# A nanobody against a CRP-like cAMP-binding protein

The target, a CRP-like cAMP-binding protein from Hyphomicrobiales: MAEHHDYFLRKLRLGIELSQADRAALVGLCTPVRRVEPRTDLADEGSPRGGLILVLSGWACRYRVLANGNRQITGLLLPGDFSQPFGITPQRWSCSLMALTPATVCELSPRALRSLALAHPTIEDALWLDLYLERDLASELIVSLGRRSASERLACMLCEIYSRLKAVGLVDERSFDLPVTQADLADLLGLSAVHINRSLMDLRRRRLITWHGRRFEILRLRELLDLAQFEPVHSASLLSGTPELAHG

The starting binder, a nanobody of 121 residues: QVQLQESGGGLVQAGGSLRLSCAASGRISNMILMGWYRQAPGKERELVATIFISGRTNYADSVRGRFTIARDNAKNTVYLQMNSLNPEDTAVYYCNALEFDRDELEYELYWGQGTQVTVSS

Computed backbone of the complex, before any changes:
């Protein structure tokens, strides 16, 4: 039986060895745990903010609705993800949050988490690694929305989801649950539902993926990466070997 | 497929200095984070120092001000300069490195075999 915090701890342990004490301290911050139904808002844009929301299981998303009624999903929250980067403590929600599946979540005090990181260098490194990865995800979405075709955006997003689920142990030989609708993907990728459907059919026709019900599989990862024009050049890699201020 | 090789360990008198190095070999793309950990007999392995590819560093409180971590990205090598050593620094020192395998979309954490550091009084 998996503990509620297993995916969160797995994500933090990507490159950091956490001691038993570190793990216990992190788990102690994640209370109370609550269950939420699919399509339930967890936070409303503009409402007073209590703390960070951590997704312990299930999926959620961040979204905004523009004055004209159009919805943009600005990010997916997978098991182990925070609602916002740990170093940001705004007084009000800058976006809305909604559960996409049955989910379990908890709230964390940003102050308590920051204090723990200051006292524990291992935890601090884990949170910084998470922040670097989140920034790269946001940057890649911008590149997709600005410069990728519909099929390229979809391929890139599927590779991203695969990588994130693999990191927390939710992939079995390139097969995983993908419990989002084509409408959700459309709002994430800035495309119509028709474009998403046609792009999915194209990927299936090329024998790159299968998607039956909620079960998704990547058949040819190398070819999917090539289609995505996926470049693993992260912001951290661009900073290597050079002074921080010299490369603005 | 990536291998990490530590060197520079040995026996040193209290107050002395040592410089550890750890070189990565094999198929290498990006080492996002490299670090040094240590394990004394009967204790859990603990973080000593880490350095991100960006150059950001972090240290355990017990070594801050005495140890310095640095990396040479061209050589995929990380160094640990250890000054003002005391007997409590005696341990096996391990390096590690985090790489993102872009062909498999997978993060891989590699560990070295370790090098013994012994500080005598």
């Amino acid at each position: 039986m998996a503990e509620h915090h297993d995916y969160f701890l797995r994500k933090l342990r990507l490159g950091i060895e956490l001691s038993q004490a570190d793990r216990a301290a992190l788990v102690g911050l994640c209370t109370p745990v609550r269950r939420v139904e699919p399509r339930t808002d967890l936070a409303d844009e503009g409402s007073p903010r209590g703390g960070l929301i951590l997704v312990l299981s299930g999926w959620a998303c961040r979204y905004r609705v523009l004055a004209n009624g159009n919805r943009q999903i600005t990010g997916l929250l997978l098991p182990g993800d925070f609602s916002q980067p740990f170093g940001i403590t705004p007084q009000r929600w800058s976006c809305s949050l909604m559960a996409l599946t049955p989910a379990t979540v908890c709230e964390l005090s940003p102050r308590a988490l920051r204090s723990l990181a200051l006292a524990h260098p291992t935890i601090e490194d884990a949170l910084w690694l998470d922040l670097y990865l989140e920034r790269d995800l946001a940057s890649e979405l911008i590149v997709s929305l600005g410069r990728r075709s519909a099929s390229e955006r979809l391929a890139c997003m599927l590779c991203e989801i695969y990588s994130r689920l693999k990191a927390v142990g939710l992939v079995d030989e390139r097969s995983f649950d993908l419990p989002v609708t084509q409408a959700d993907l459309a709002d994430l990728l800035g495309l119509s539902a028709v474009h998403i459907n046609r792009s999915l059919m194209d990927l299936r026709r090329r024998r790159l993926i299968t998607w039956h019900g909620r079960r998704f599989e990547i058949l040819r990862l190398r070819e999917l990466l090539d289609l995505a024009q996926f470049e693993p050049v992260h912001s951290a890699s661009l900073l290597s070997g050079t002074p921080e201020l010299a490369h603005g | 497929q990536v291998q990490l090789q530590e060197s520079g360990g040995g026996l040193v008198q209290a107050g002395g200095s040592l410089r550890l190095s750890c070189a990565a070999s094999g198929r290498i793309s990006n080492m996002i984070l490299m670090g040094w950990y240590r394990q004394a007999p009967g204790k859990e392995r603990e973080l000593v120092a880490t350095i991100f590819i960006s150059g950001r560093t972090n240290y355990a409180d017990s070594v801050r001000g005495r140890f310095t971590i640095a990396r040479d990205n061209a050589k995929n090598t990380v160094y640990l300069q250890m000054n003002s050593l005391n007997p409590e620094d005696t341990a096996v020192y391990y390096c590690n490195a985090l790489e993102f395998d872009r062909d498999e979309l997978e993060y891989e954490l590699y560990w070295g075999q370790g090098t013994q550091v012994t500080v005598s009084s």

The site on the target includes a loop around L14 to E17, a helical face from P121 to L133, a patch around C159 to K166 and L225, and a C-terminal loop running on from F230. Residues are numbered sequentially along each chain, not by an antibody scheme. All structures and binding effects here are inferred by computation, not observed. Each candidate is built on, and compared with, the best design so far, called the template.

## CDR2 and CDR3 on the target's helices

Is F52W, in the binder's CDR2, harmful or helpful to the complex? Very harmful, the prediction says. F52 rests against target W128 and L129, whereas the W52 candidate cannot be placed reliably. Tryptophan is also aromatic, but its larger ring may not fit here.

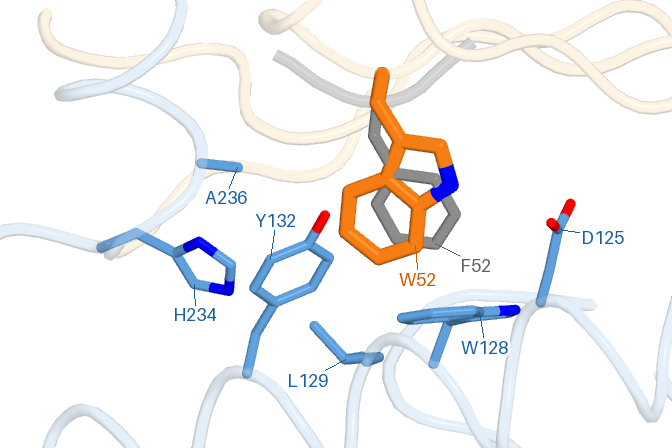
F52W near target W128 and L129, with the old side chain in gray, the new one in orange and target residues in blue. The close-ups each come from a single predicted structure, whose polar contacts are dashed; the description keeps to bonds found in a majority of the models.

Would L105N, in CDR3, change how the nanobody binds? Yes, it is predicted to bind far more weakly. L105 nestles among target C159, Y162, S163, L225 and F230, and its backbone hydrogen-bonds to S163. With asparagine, no dependable arrangement emerges. The two side chains are similar in size, so the likely trouble is a polar amide in a largely hydrophobic pocket.

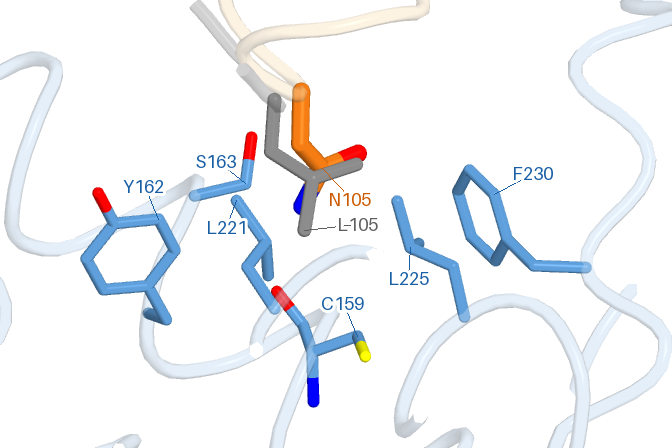
L105N, laid onto the earlier design's pose, among target C159, Y162, L225 and F230.

Could F100L and Y107H, both in CDR3, cost the binder some grip? Yes, the modelled grip loosens sharply. Position 100 trades a glancing contact with target S163 for one with L133, while H107 still meets target L14 and L133, as Y107 does. But the binder moves: its D103 and E104 lose their salt bridges to target R222 and R174, and L105 loses its backbone hydrogen bond. Either substitution could be responsible.

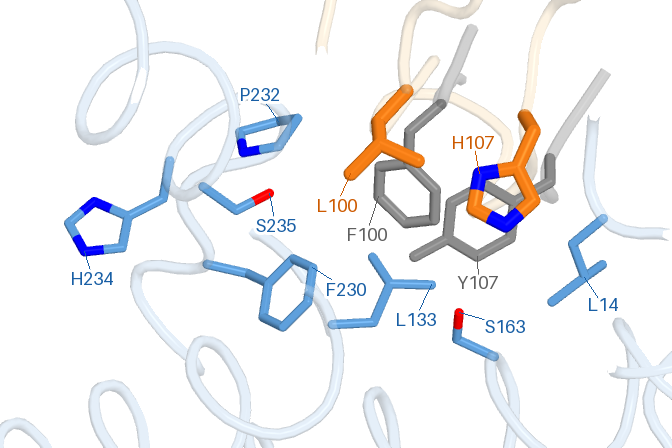
Y107H and F100L with target L14, L133 and S163.

Does N58Y, in CDR2, make a stronger binder or a weaker one? A much weaker one, by prediction. N58 hydrogen-bonds to target E124, D125 and the backbone of P121, and the tyrosine candidate finds no convincing position. A compact amide can both donate and accept hydrogen bonds at close range, which a bulky ring probably cannot reproduce.

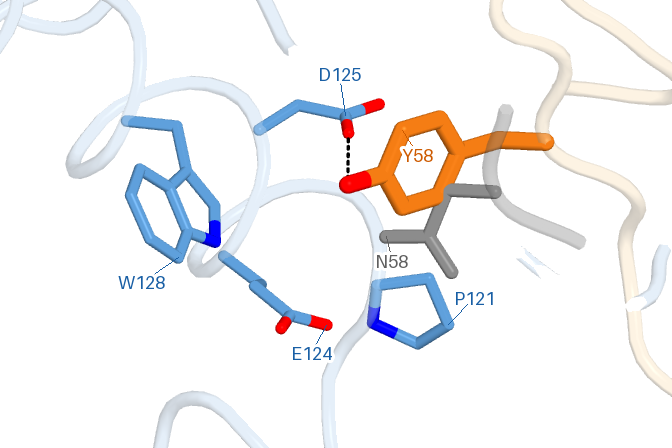
N58Y beside target P121, E124 and D125.

Do N30S in CDR1 and Y107G in CDR3 improve, impair or maintain binding? They likely impair it severely. Position 30 has no lasting contact with the target in either form. Glycine at 107 gives up the ring's contacts with target L14 and L133, and the binder repositions. The missing ring is a plausible cause, though N30S is not tested alone.

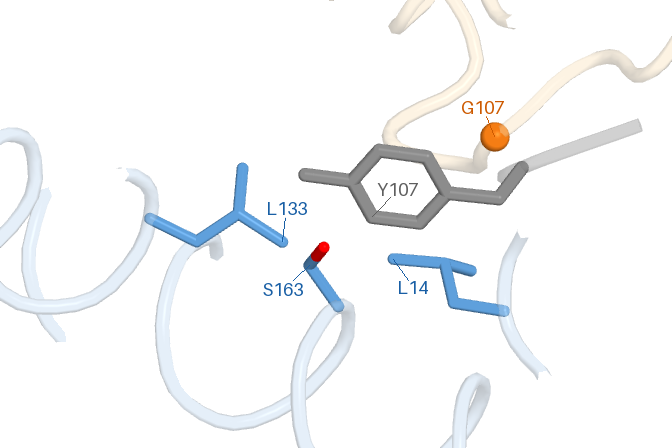
Y107G with target L14 and L133.

Is R56K, in CDR2, harmful or helpful? Helpful, in the model. Lysine, like arginine, forms a salt bridge with target E124 and lies against W128. Both offer a positive tip on a hydrocarbon stem, suited to an acid beside an aromatic ring, so the contacts do not explain the gain. This candidate becomes the template.

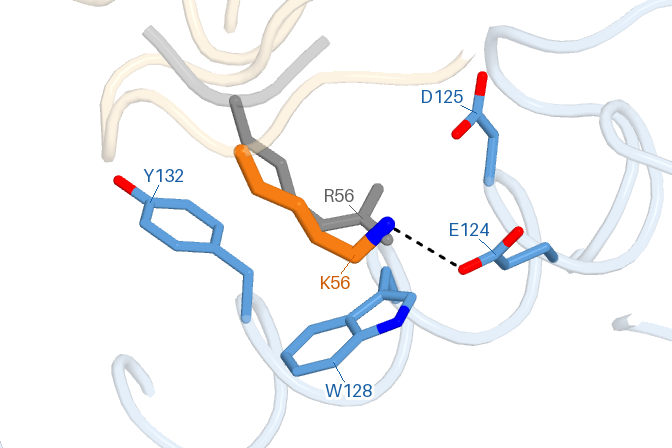
R56K beside target E124 and W128.

## CDR1 and the neighbouring loops

Would I32W, in CDR1, make any difference to binding? Yes, binding is expected to be much weaker. I32 only grazes target L129 and L133, and with tryptophan the model cannot settle on a complex. A light contact need not mean spare room, and the large ring may crowd the helix or the binder's own loops.

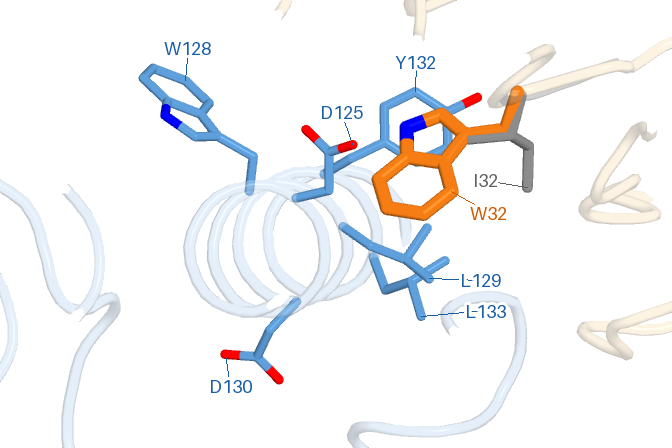
I32W, laid onto the earlier design's pose, near target L129 and L133.

Could M34V in CDR1 and I53S in CDR2 loosen the binder's hold? No, the predicted hold tightens. Neither residue at 34 touches the target consistently here. I53 leans on target A236 and L239, while the smaller serine just brushes A236. The binder adjusts its position, with L47 gaining contact with target P121 and L105 losing its packing against S163. These contacts give no clear reason for the improvement, and both substitutions pass into the template together.

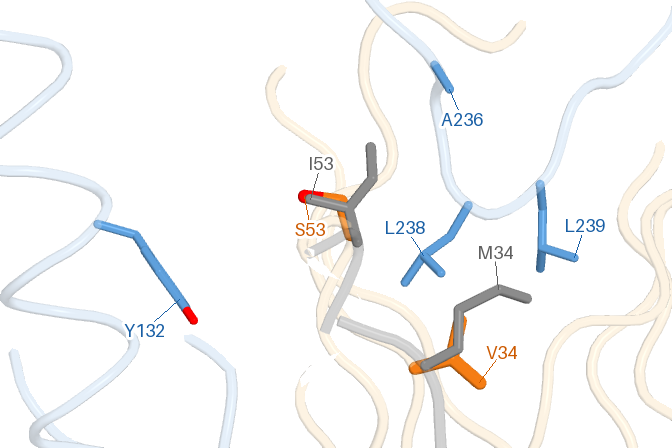
I53S and M34V with target A236, L238 and L239.

Is the candidate with N96L and E106D, both in CDR3, a stronger binder or a weaker one? A far weaker one, as computed. L96 lacks the faint contact N96 has with target G15, while D106, though shorter than glutamate, keeps the salt bridge to target K166. The binder shifts, and framework residues Y37 and R45 lose their hydrogen bond and salt bridge to target E17. That loss may matter, but it cannot be assigned to either substitution.

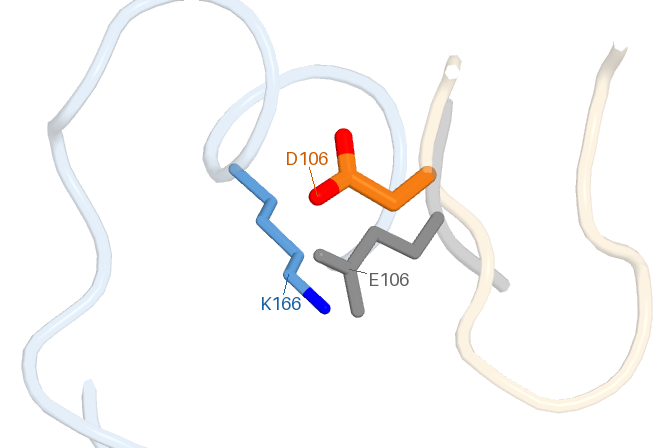
E106D beside target K166.

Will I51P and N58P, both in CDR2, improve, impair or maintain binding? They likely impair it greatly. I51 has no regular target contact in this template, N58 has its hydrogen bonds to target P121, E124 and D125, and the candidate yields no trustworthy complex. Proline removes the amide at 58, and at either position it could distort the strands flanking the loop.

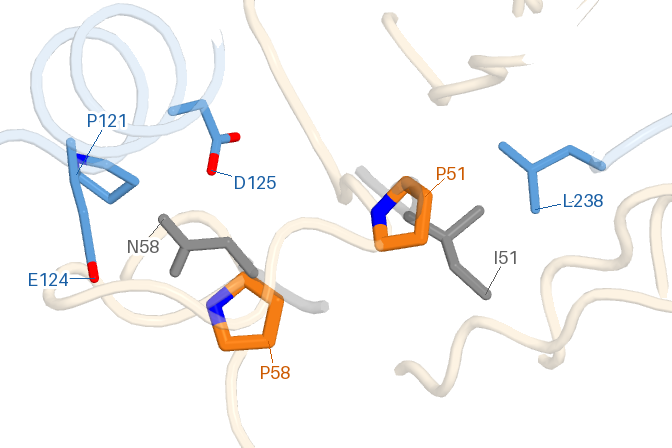
N58P and I51P, laid onto the earlier design's pose, with target P121, E124, D125 and L238.

Are L33I in CDR1 and S54P in CDR2 harmful or helpful? Helpful, according to the prediction. Position 33 keeps target G15 and exchanges I16 for L129. At 54, serine's hydrogen bond to target Y132 gives way to a proline lying against both W128 and Y132. Binder I32 gains contact with Y132 as F52 loses it, and K56 leaves target E124, now pairing with D125. Proline's ring suits aromatic neighbours and may steady the turn, though the credit belongs to the pair. Both join the template.

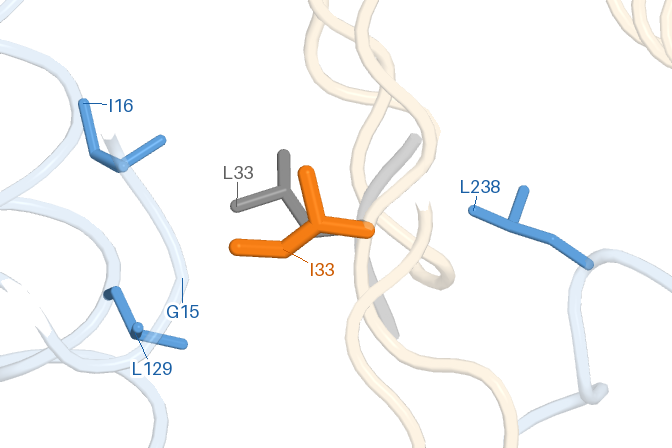
L33I with target G15, I16 and L129.

## The acidic helix face

Would K56H in CDR2 with L109Q in CDR3 alter binding? Yes, predicted binding is far weaker. H56 touches target W128 and Y132 but, being shorter and mostly uncharged, lacks lysine's salt bridge to D125. Q109 meets target G15 as leucine does, while binder I33 and Y37 lose packing against target G15 and E17. The lost charge may contribute, but so may the polar residue at 109.

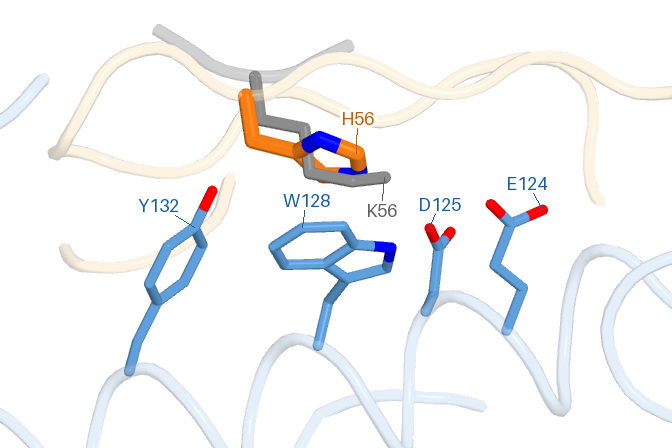
K56H near target D125, W128 and Y132.

Could M31Y in CDR1 and K56Y in CDR2 cost some grip? Yes, the computed grip loosens. M31 lies against target L239 and hydrogen-bonds through its backbone to S237 and L238, whereas Y31 keeps no stable contact. Y56 merely skims target E124, D125 and W128, with no salt bridge. Binder I28 and I33 also lose contacts, and new ones from F100 to target P232 and from the E104 backbone to target K166 apparently do not compensate.

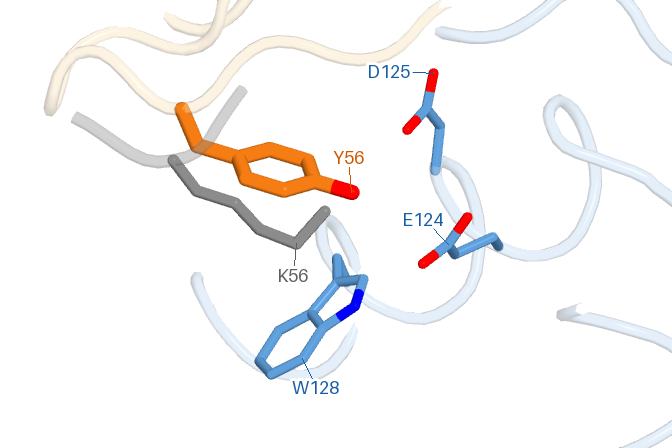
K56Y near target E124, D125 and W128.

Which describes N58K, in CDR2, better: a stronger binder or a weaker one? A much weaker one, in the calculation. Lysine forms a salt bridge with target E124 and touches P121 and D125, but asparagine's hydrogen bonds are gone. Neighbouring binder T50 loses its packing against D125, and CDR1 contacts rearrange. Together with the tyrosine and proline candidates, this suggests that the amide's precise fit matters more than a complementary charge.

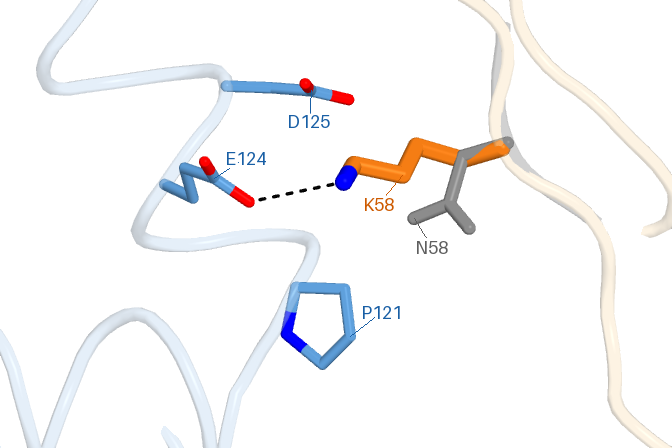
N58K, with the old binder laid onto the new pose, beside target P121, E124 and D125.

## The target's C-terminal loop

Do N96L and F100V, both in CDR3, improve, impair or maintain binding? They likely impair it badly. L96 again loses the slight contact with target G15, and position 100 moves from target S163 to P232. The binder reorients, gaining some contacts, including K56's bridge to target E124. However, binder I28 lets go of target S240 and G241, and M31 loses its hydrogen bond to S237. Both N96L candidates fare poorly, but each carries a second substitution.

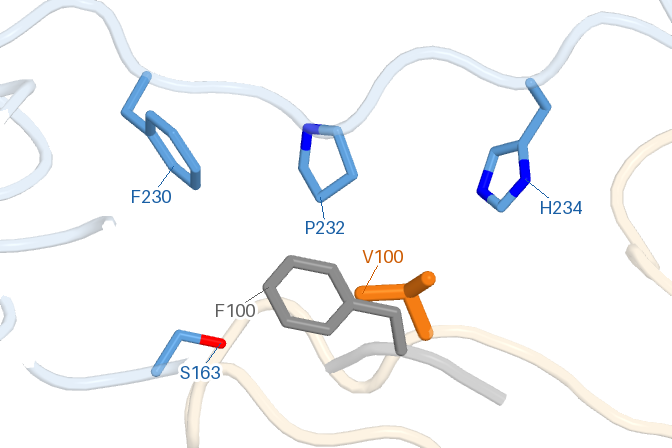
F100V with target S163, F230 and P232.

Is I51F, in CDR2, harmful or helpful? It is predicted to be very harmful. In this template I51 sits against target L238, while phenylalanine meets P243 instead. The same contacts from binder I28 and M31 disappear, which suggests that the larger ring displaces the target's C-terminal loop from CDR1.

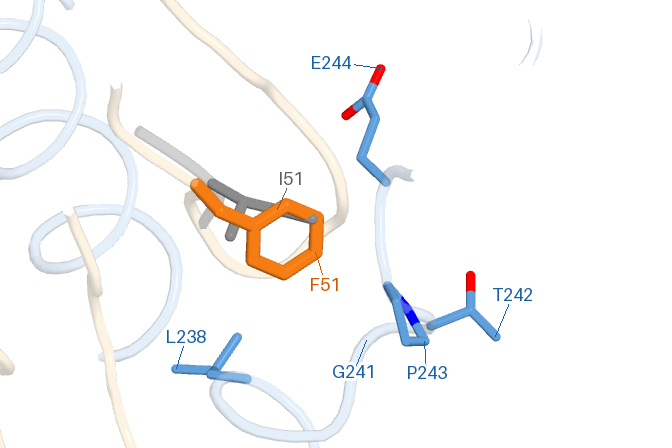
I51F with target L238, G241 and P243.

Would R102W and E106R, both in CDR3, change the strength of binding? Yes, it is expected to weaken. W102 keeps arginine's contact with target P232 and adds F230, but R106 replaces the salt bridge to target K166 with a nearby like charge. Binder I33 gains target I16, while I28 and M31 again lose those loop contacts. Repulsion is a reasonable suspect, although the substitutions are not separated.

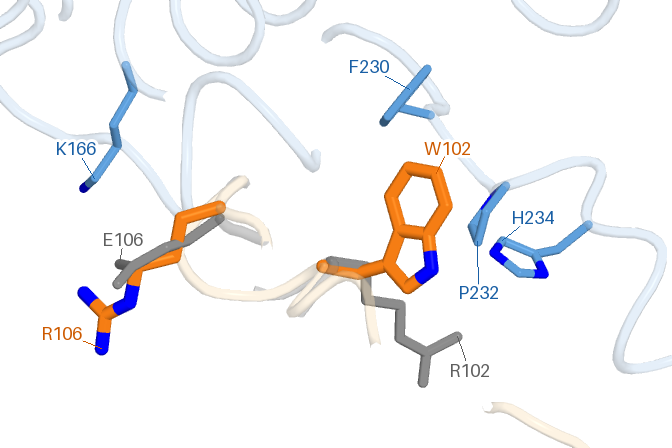
R102W and E106R with target K166, F230 and P232.

## What the target asks of a binder

The best design overall carries L33I, M34V, I53S, S54P and R56K. It is predicted to bind far better than the starting nanobody, with a confidently modelled interface.

Its sequence: QVQLQESGGGLVQAGGSLRLSCAASGRISNMIIVGWYRQAPGKERELVATIFSPGKTNYADSVRGRFTIARDNAKNTVYLQMNSLNPEDTAVYYCNALEFDRDELEYELYWGQGTQVTVSS

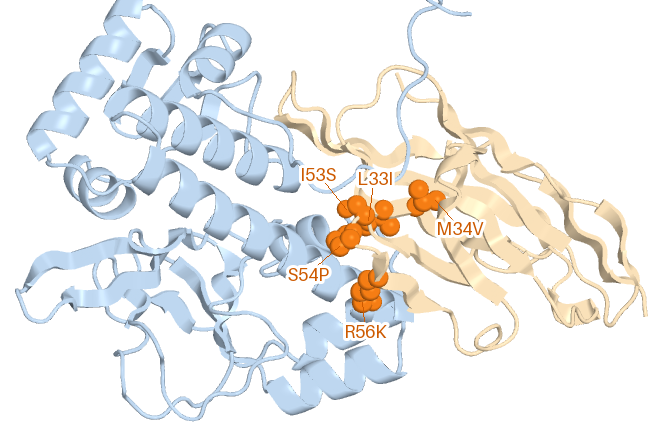
The whole final complex, with the target in pale blue, the binder in pale orange and side chains that differ from the start as orange spheres.

On the target's helical face, the predictions favor close fit from CDR2: phenylalanine at 52 against W128 and L129, asparagine at 58 for hydrogen bonds to P121, E124 and D125, and lysine at 56 beside the acids. Binder S53 hydrogen-bonds to target Y132 in the final model, and P54 covers W128 and Y132, though each arrives with a partner substitution.

In CDR3, they favor hydrophobic leucine at 105 in the pocket around target Y162, L225 and F230. With less certainty, they also favor tyrosine at 107 against target L14 and L133, and glutamate at 106 opposite target K166.

At the edges, the favored design holds the target's C-terminal loop with aliphatic I28, M31, V34 and I51, and engages target E17 with framework Y37 and R45. The predictions argue against large aromatic replacements at binder positions 32, 51, 52 and 58, against asparagine at 105, and against trading N58's hydrogen bonds for a salt bridge.